The target is cytidine deaminase: MATTDLIELAIETSKQAYVPYSHFPVGAVLVAKDGNIYTGVNIENASYPLTNCGERTAIFKAVSEGQREFSELIVYGQTEKPISPCGACRQVMVEFFEQDLKVTLVAKDKSTVEMTVGELLPYSFTDLN

The starting binder is a nanobody (VHH), numbered sequentially along its chain, as is the target: QVQLQESGGGLVQAGGSLRLSCAASGTDDKVYLMGWYRQAPGKEREFVATIDLRLDTDYADSVKGRFTISRDNAKNTVYLQMNSLKPEDTAVYYCAVIIQFPNPTGTYRRYWGQGTQVTVSS

The two are predicted to dock like this:
């Protein structure tokens, strides 16, 4: 896989996760079209609605620095099967990503599933008209 | 400007050995991860080996026990020692590095080399 170096970065990134409640670290690696790479981890809160997932952490970091165009996202979790992003993270992906952007979902044994953003959230809510 | 210079490819008979080198220049920033990938004609580029700053390594199953990755941090250079070469190892070998930039913290960038041909004859 040509993404193995990004997967290794996601695994290492996950070690910085703040997960005292779930004990379930997630690492995310977001590649912008200009070649810059943004990392993110889940950051939990005792009030669970305030918890921020690793994917959103990476996305918000990149967007806050002015990035608007992305090429791929890698998400790692210590799961038996490749990690499944929550619905809120899928909605945030649709806000900022093209429908065909590749998302690589990585399990603890490094097995992967590749999906597009459109496959993760079909018929999505993208228009307030 | 970051530049990667690959060398060490060539033609070798099955069972032979080659040593690939890739030097990263044009940066004072920390080279976090270095690795080798390969692409055979008509196939997708595939992972071969990686090595991080702590010298922890990872290998594709197809090369374990035959290939050894190493790095010299003083020279920002990664090496791939390829032993017991087989015809199926024939490919263009690409160096890849991930460089960590301190501003902003947690920003990285991946760079690819131009590739070096390895041909293993039966």
């Amino acid at each position: 896989m040509a993404t193995t170096d990004l997967i290794e970065l996601a695994i290492e990134t996950s070690k910085q996760a703040y997960v005292p409640y779930s004990h379930f670290p997630v690492g995310a690696v977001l590649v912008a079209k200009d070649g810059n790479i943004y990392t993110g981890v889940n950051i939990e809160n005792a009030s669970y609605p305030l918890t921020n997932c690793g994917e959103r952490t990476a996305i918000f970091k990149a967007v806050s620095e002015g990035q608007r165009e992305f090429s791929e996202l890698i998400v790692y979790g210590q799961t038996e099967k490749p990690i499944s992003p929550c619905g809120a993270c899928r909605q945030v992906m649709v806000e900022f990503f093209e429908q065909d952007l590749k998302v690589t979902l990585v399990a603890k044994d490094k097995s992967t599933v590749e999906m597009t953003v459109g496959e993760l959230l079909p018929y999505s809510f993208t228009d307030l008209n | 400007q970051v530049q990667l210079q690959e060398s060490g490819g060539g033609l070798v008979q099955a069972g032979g050995s080659l040593r690939l080198s890739c030097a990263a220049s044009g940066t004072d920033d920390k080279v976090y991860l270095m690795g080798w990938y390969r692409q055979a004609p008509g196939k997708e580029r595939e992972f071969v080996a990686t090595i991080d700053l702590r010298l922890d390594t990872d290998y594709a199953d197809s090369v374990k026990g035959r290939f050894t990755i190493s790095r010299d941090n003083a020279k920002n250079t990664v090496y791939l020692q390829m032993n017991s070469l087989k015809p199926e190892d024939t490919a263009v070998y690409y160096c890849a590095v991930i460089i960590q930039f301190p501003n902003p913290t947690g920003t990285y960038r991946r760079y690819w080399g131009q590739g070096t041909q390895v041909t293993v004859s039966s």

All structures and effects on binding described here come from computation, not from experiment.

The first mutant carries T57->A, at a binder CDR2 position with no lasting contact with the target. Its predicted binding resembles that of the parent sequence, here the starting binder, which is retained. A57 makes no contact either, which probably explains the indifference, although binder Y37 stops packing against target D5.

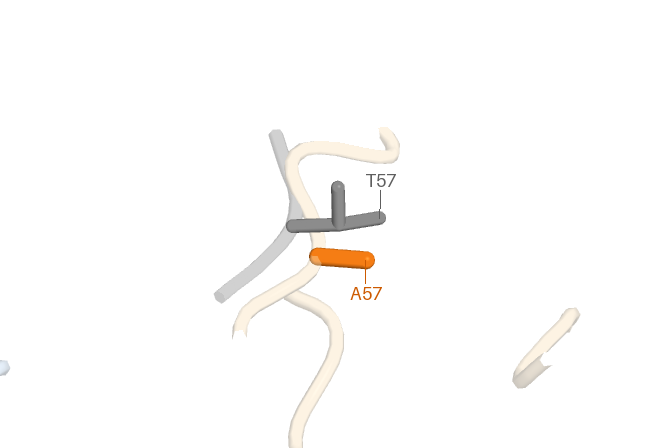
T57->A, with no target residue near enough to draw; close-ups show old side chains in gray, new ones in orange and target residues in blue. Dashes in these pictures mark polar contacts in a single prediction; only those that persist from model to model count as bonds in the text.

The next mutant combines R54->N, T107->F and R110->L. In CDR2, R54 forms a salt bridge with target E12 while lying near the like-charged target K15. In CDR3, T107 rests on target N36, and R110 pairs with target D5 and E72, hydrogen-bonds to the target A2 backbone and packs against target L6. The prediction is sharply reduced binding, with no reliable bound arrangement. Removing both arginines from an acidic surface is a plausible cause, but the mutations cannot be separated.

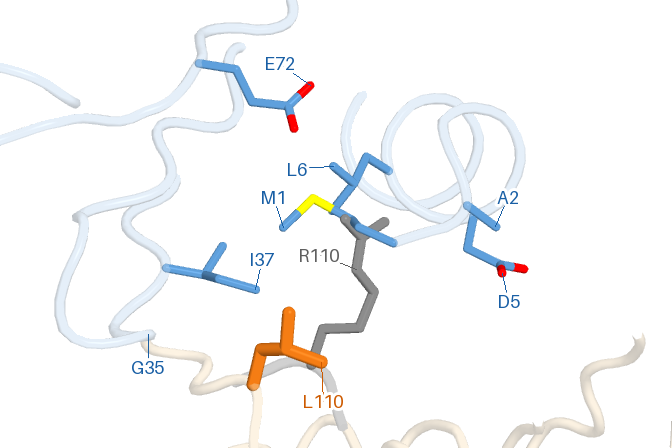
R110->L, with target M1, A2, D5, L6, G35, I37 and E72.

R54->Y and R110->H replace the same salt-bridging arginines and leave T107 alone. Together they are expected to weaken binding greatly, and the complex cannot be modelled with confidence. Tyrosine is neutral and histidine mostly so, which again suggests a cost of losing charge pairs.

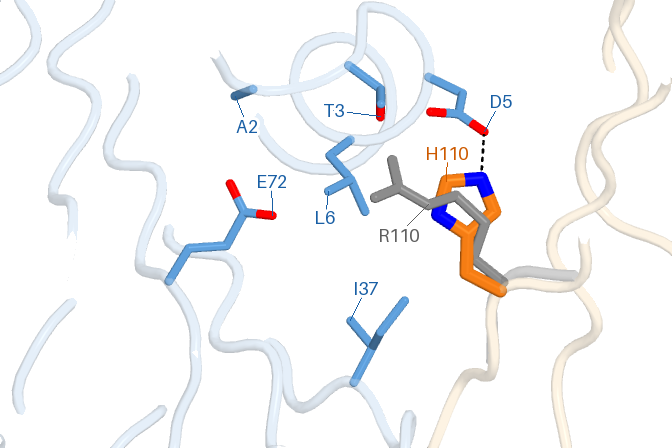
R110->H, with target A2, T3, D5, L6, I37 and E72.

I98->Y alters a CDR3 residue that packs only against target D5. With it in place, the binder is predicted to outbind the parent sequence, and the mutant becomes the new parent. Y98 hydrogen-bonds to the side chain and backbone of target D5 and packs against target D5, L6, L9 and I37. Its ring likely fills a hydrophobic patch between helix and strand while its hydroxyl satisfies the aspartate. Nearby, binder L33 shifts from target D5 to L9 and E12.

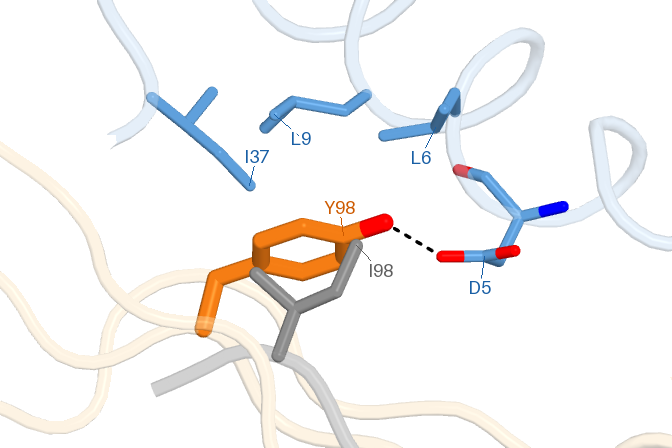
I98->Y, with target D5, L6, L9 and I37.

K30->I and L33->I both fall in CDR1, where K30 has no steady partner and L33 lies against target L9 and E12. The pair signals a possible large loss of affinity in the model. No dependable pose emerges, and L33 is the likelier source only because it touches the target.

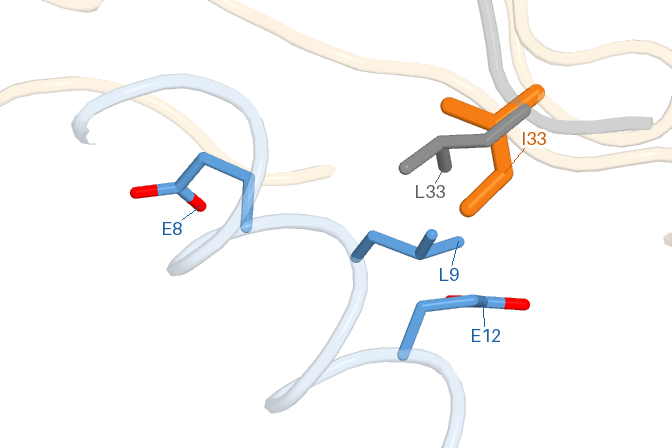
L33->I laid onto the parent's pose, with target E8, L9 and E12.

G106->M, Y108->H and R110->H change CDR3 together. G106 grazes target I37, Y38 and K61, while Y108 pairs backbone to backbone with target I37 and packs on target T39. R110 bridges to target D5 and leans on target L6. Under these mutations, computed affinity moves steeply downward and the binding mode is uncertain. Added bulk beside the target strand, a smaller ring and a lost charge could each contribute.

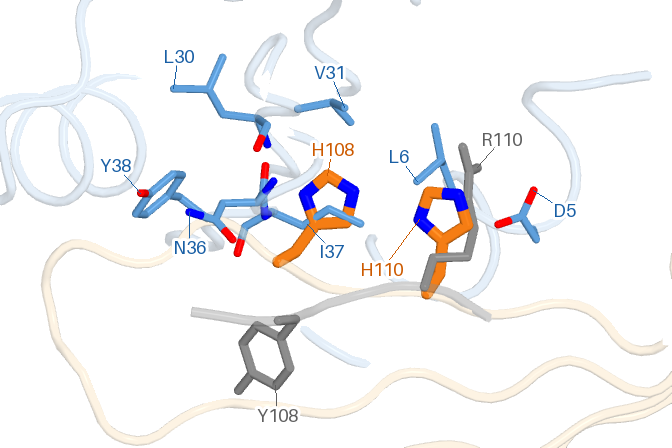
Y108->H and R110->H laid onto the parent's pose, with target D5, L6, L30, V31, N36, I37 and Y38.

Another mutant joins Y32->N, Y98->L and R109->L. Y32 covers target L9 and E12, and Y98 bonds to target D5 while filling the adjacent patch. R109 hydrogen-bonds to target N36 and the target D34 backbone and packs on target G35. Predicted binding trails far behind that of the parent sequence, and no trustworthy complex results. The leucines cannot supply side-chain hydrogen bonds and asparagine offers little packing surface, so several losses may add up.

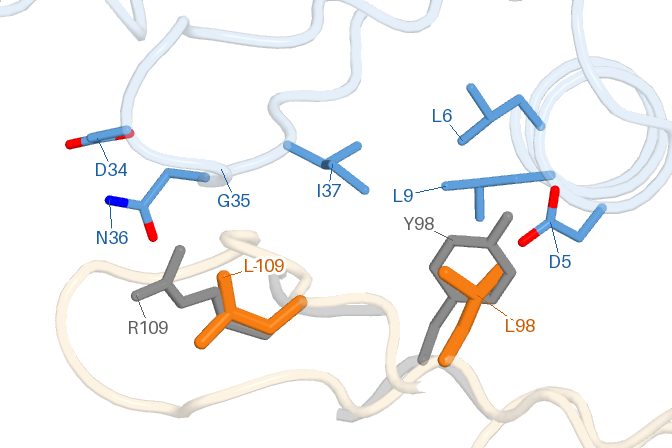
Y98->L and R109->L, with target D5, L6, L9, D34, G35, N36 and I37.

L53->N in CDR2 and A96->L in CDR3 replace residues that make no persistent target contact. The prediction is enhanced binding, and both mutations pass into the parent sequence. N53 stays clear of the target, whereas L96 reaches target D5, on which binder Y98 no longer packs. The binder also gains a hydrogen bond from the T105 backbone to target E65, and R110 packs on target I37. Better filling around target D5 is a reasonable explanation, though neither mutation is tested alone.

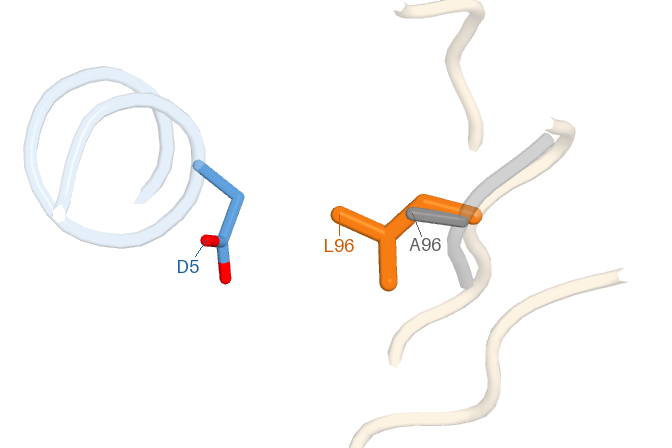
A96->L, with target D5.

Y108->S changes a residue whose backbone pairs with target I37 and which packs against target I37 and T39. It is expected to weaken binding substantially. S108 keeps the backbone bond but none of the packing, and binder T105 loses its bond to target E65. New contacts from binder T107 to target N36 and E65 do not compensate. Backbone pairing thus seems insufficient without a large side chain over the strand.

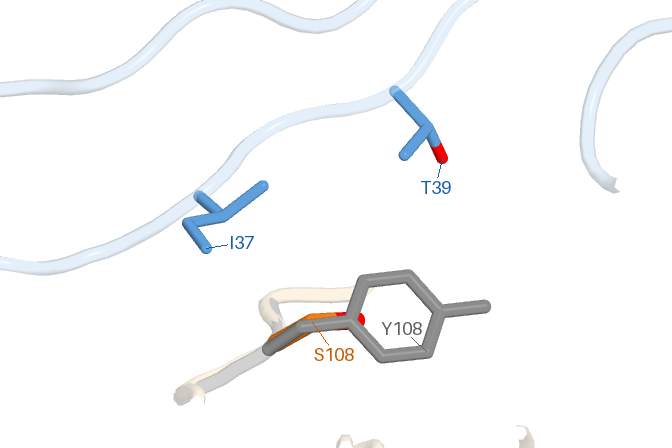
Y108->S, with target I37 and T39.

L96->K, P104->N and T107->D are introduced together. L96 packs on target D5, P104 just brushes target E65, and T107 rests on target Y38. With all three in place, the binder is predicted to underperform the parent sequence. Yet K96 adds a salt bridge to target D5, and D107 bridges to target K61 and hydrogen-bonds to target I37 and T39. N104 makes no contact, binder T105 releases target E65, and binder Y108 stops packing on target I37. The new polar contacts may not repay the cost of burying charges and losing a loop-stiffening proline.

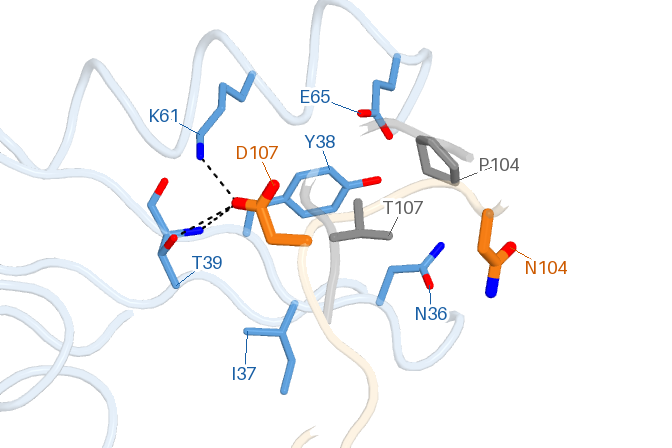
T107->D and P104->N, with target N36, I37, Y38, T39, K61 and E65.

L33->I is now tested alone, replacing the leucine that packs against target L9 and E12. The computation flags a possible large loss of affinity. I33 touches only target E12, binder Y32 leaves target L9 and E12, and binder D52 loses a salt bridge to target K15. Branching nearer the backbone probably disturbs how CDR1 sits on the helix, and this mutation could account for the earlier result with K30->I.

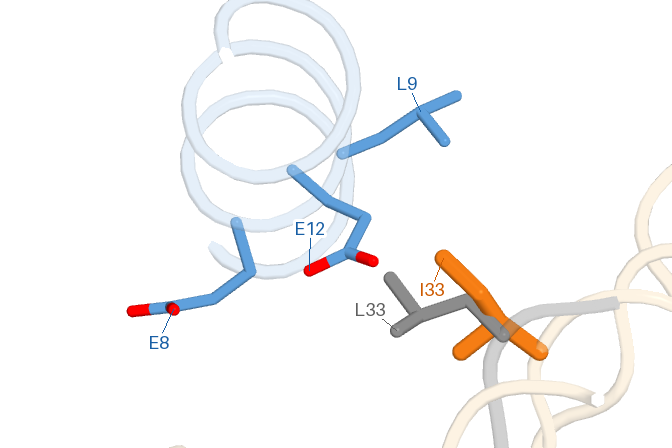
L33->I, with target E8, L9 and E12.

Y32->A and R109->H replace the tyrosine lying on target L9 and E12 and the arginine bonded to target D34 and N36. Under this pair, predicted affinity moves downward. A32 no longer reaches the target, and H109 retains only packing on target G35. Both side chains appear too short for their former partners, though their shares of the loss are unknown.

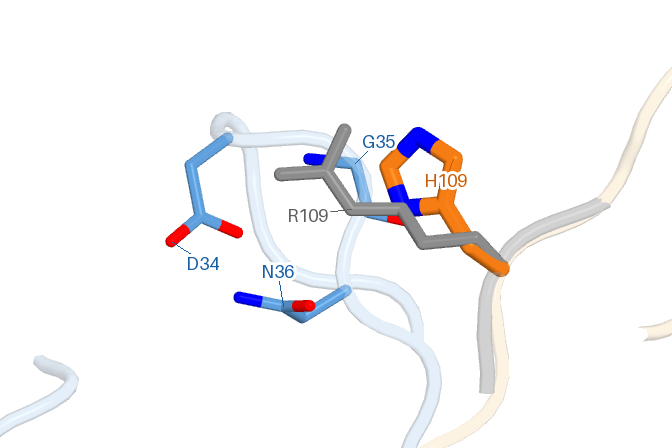
R109->H, with target D34, G35 and N36.

L33->M and R110->Y exchange the leucine on target L9 and E12 and the arginine that bridges to target D5 and packs on target L6 and I37. Modelled binding falls far short of that of the parent sequence, with no credible pose. Tyrosine cannot replace the charge pair, and methionine may fit the helix differently from leucine.

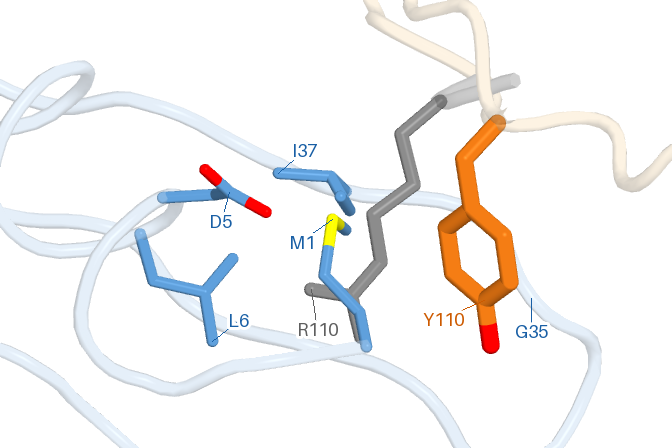
R110->Y, with target M1, D5, L6, G35 and I37.

L33->G, T105->V and R110->F revisit those two contacts and also alter T105, whose backbone bonds to target E65. The prediction is strongly reduced binding, and the binder's placement is unresolved. Glycine removes the side chain at position 33 and phenylalanine the charge at position 110, either of which might suffice.

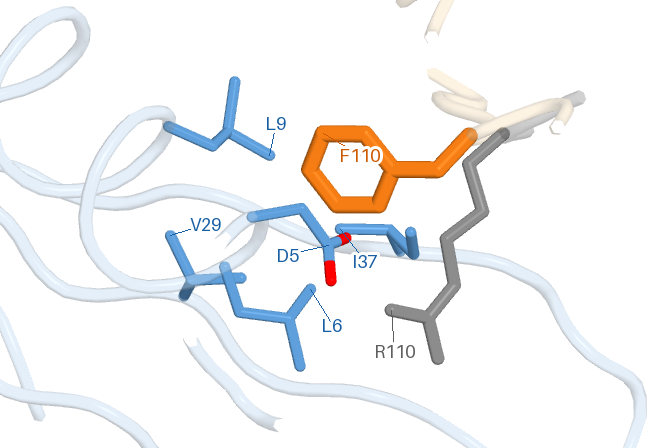
R110->F laid onto the parent's pose, with target D5, L6, L9, V29 and I37.

D52->V, D58->N and T105->A remove two CDR2 charges and shorten a CDR3 residue. D52 bridges to target K15 but sits against the like-charged target E12, and D58 bridges to target K110 but lies near target E8. T105 makes the backbone bond to target E65. The set is expected to improve binding and becomes the parent sequence. The pose shifts, leaving V52 without steady contact, N58 grazing target T4 and E8, and the A105 backbone bonded to target K61. Binder framework residue Y37 gains packing on target T3 and bonds to the target T4 and D5 backbone, while binder L33 leaves target L9 and E12. Relief of repulsion from the acidic helix may outweigh the lost salt bridges, but no single mutation can be credited.

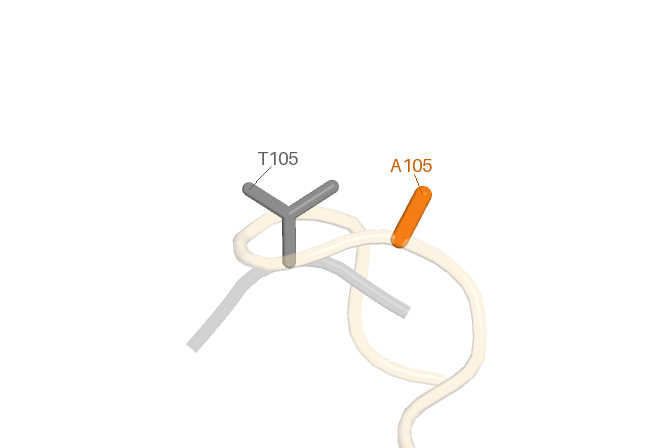
T105->A, with the old binder laid onto the new pose and no target residue near enough to draw.

Y98->A truncates the tyrosine that hydrogen-bonds to target D5 and packs on target D5 and I37. With it in place, the binder is predicted to underperform the parent sequence by a wide margin. A98 has no stable contact, and binder Y37 and R110 both lose hold of target T3. The vacated space and missing hydroxyl likely explain the loss, consistent with the earlier gain from I98->Y.

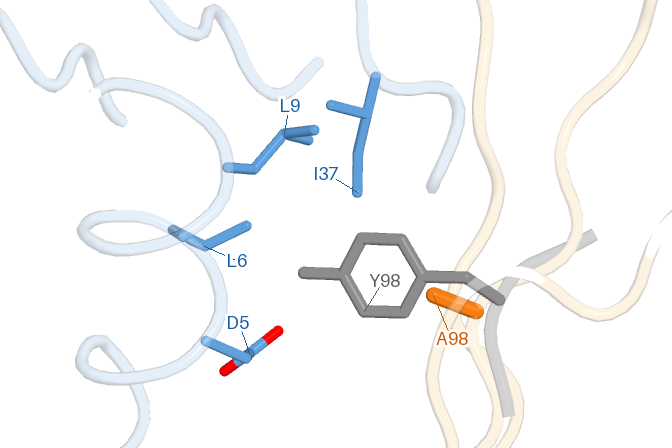
Y98->A, with target D5, L6, L9 and I37.

The best design overall carries D52->V, L53->N, D58->N, A96->L, I98->Y and T105->A. It has a confidently modelled interface and is predicted to bind far better than the starting nanobody.

Its sequence is: QVQLQESGGGLVQAGGSLRLSCAASGTDDKVYLMGWYRQAPGKEREFVATIVNRLDTNYADSVKGRFTISRDNAKNTVYLQMNSLKPEDTAVYYCLVYIQFPNPAGTYRRYWGQGTQVTVSS

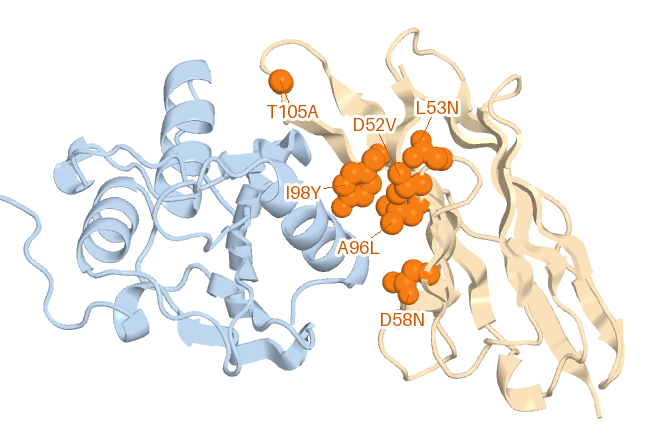
The whole final complex, with the target in pale blue, the binder in pale orange and side chains that differ from the start as orange spheres.

The predictions favor a binder that surrounds target D5 and covers the neighbouring hydrophobic patch of target L6, L9 and I37. The clearest preferences are for tyrosine at binder position 98, providing both packing and a hydrogen bond, and for a large ring at 108, where the backbone pairs with the target strand. In the best design, binder G106 extends that pairing to target T39, framework Y37 and F47 hold the start of the target helix, and L96 packs on target D5. Arginine appears favored at binder 110 for target D5 and at 109 for target D34 and N36, as does tyrosine at 32 for target L9, although these are only changed alongside other positions. Leucine is preferred to isoleucine at binder 33, at least before the pose shifts. The predictions argue against shrinking the tyrosines or removing the CDR3 arginines and, more tentatively, against placing acidic side chains near target E8 and E12 or trading packing for extra charge pairs.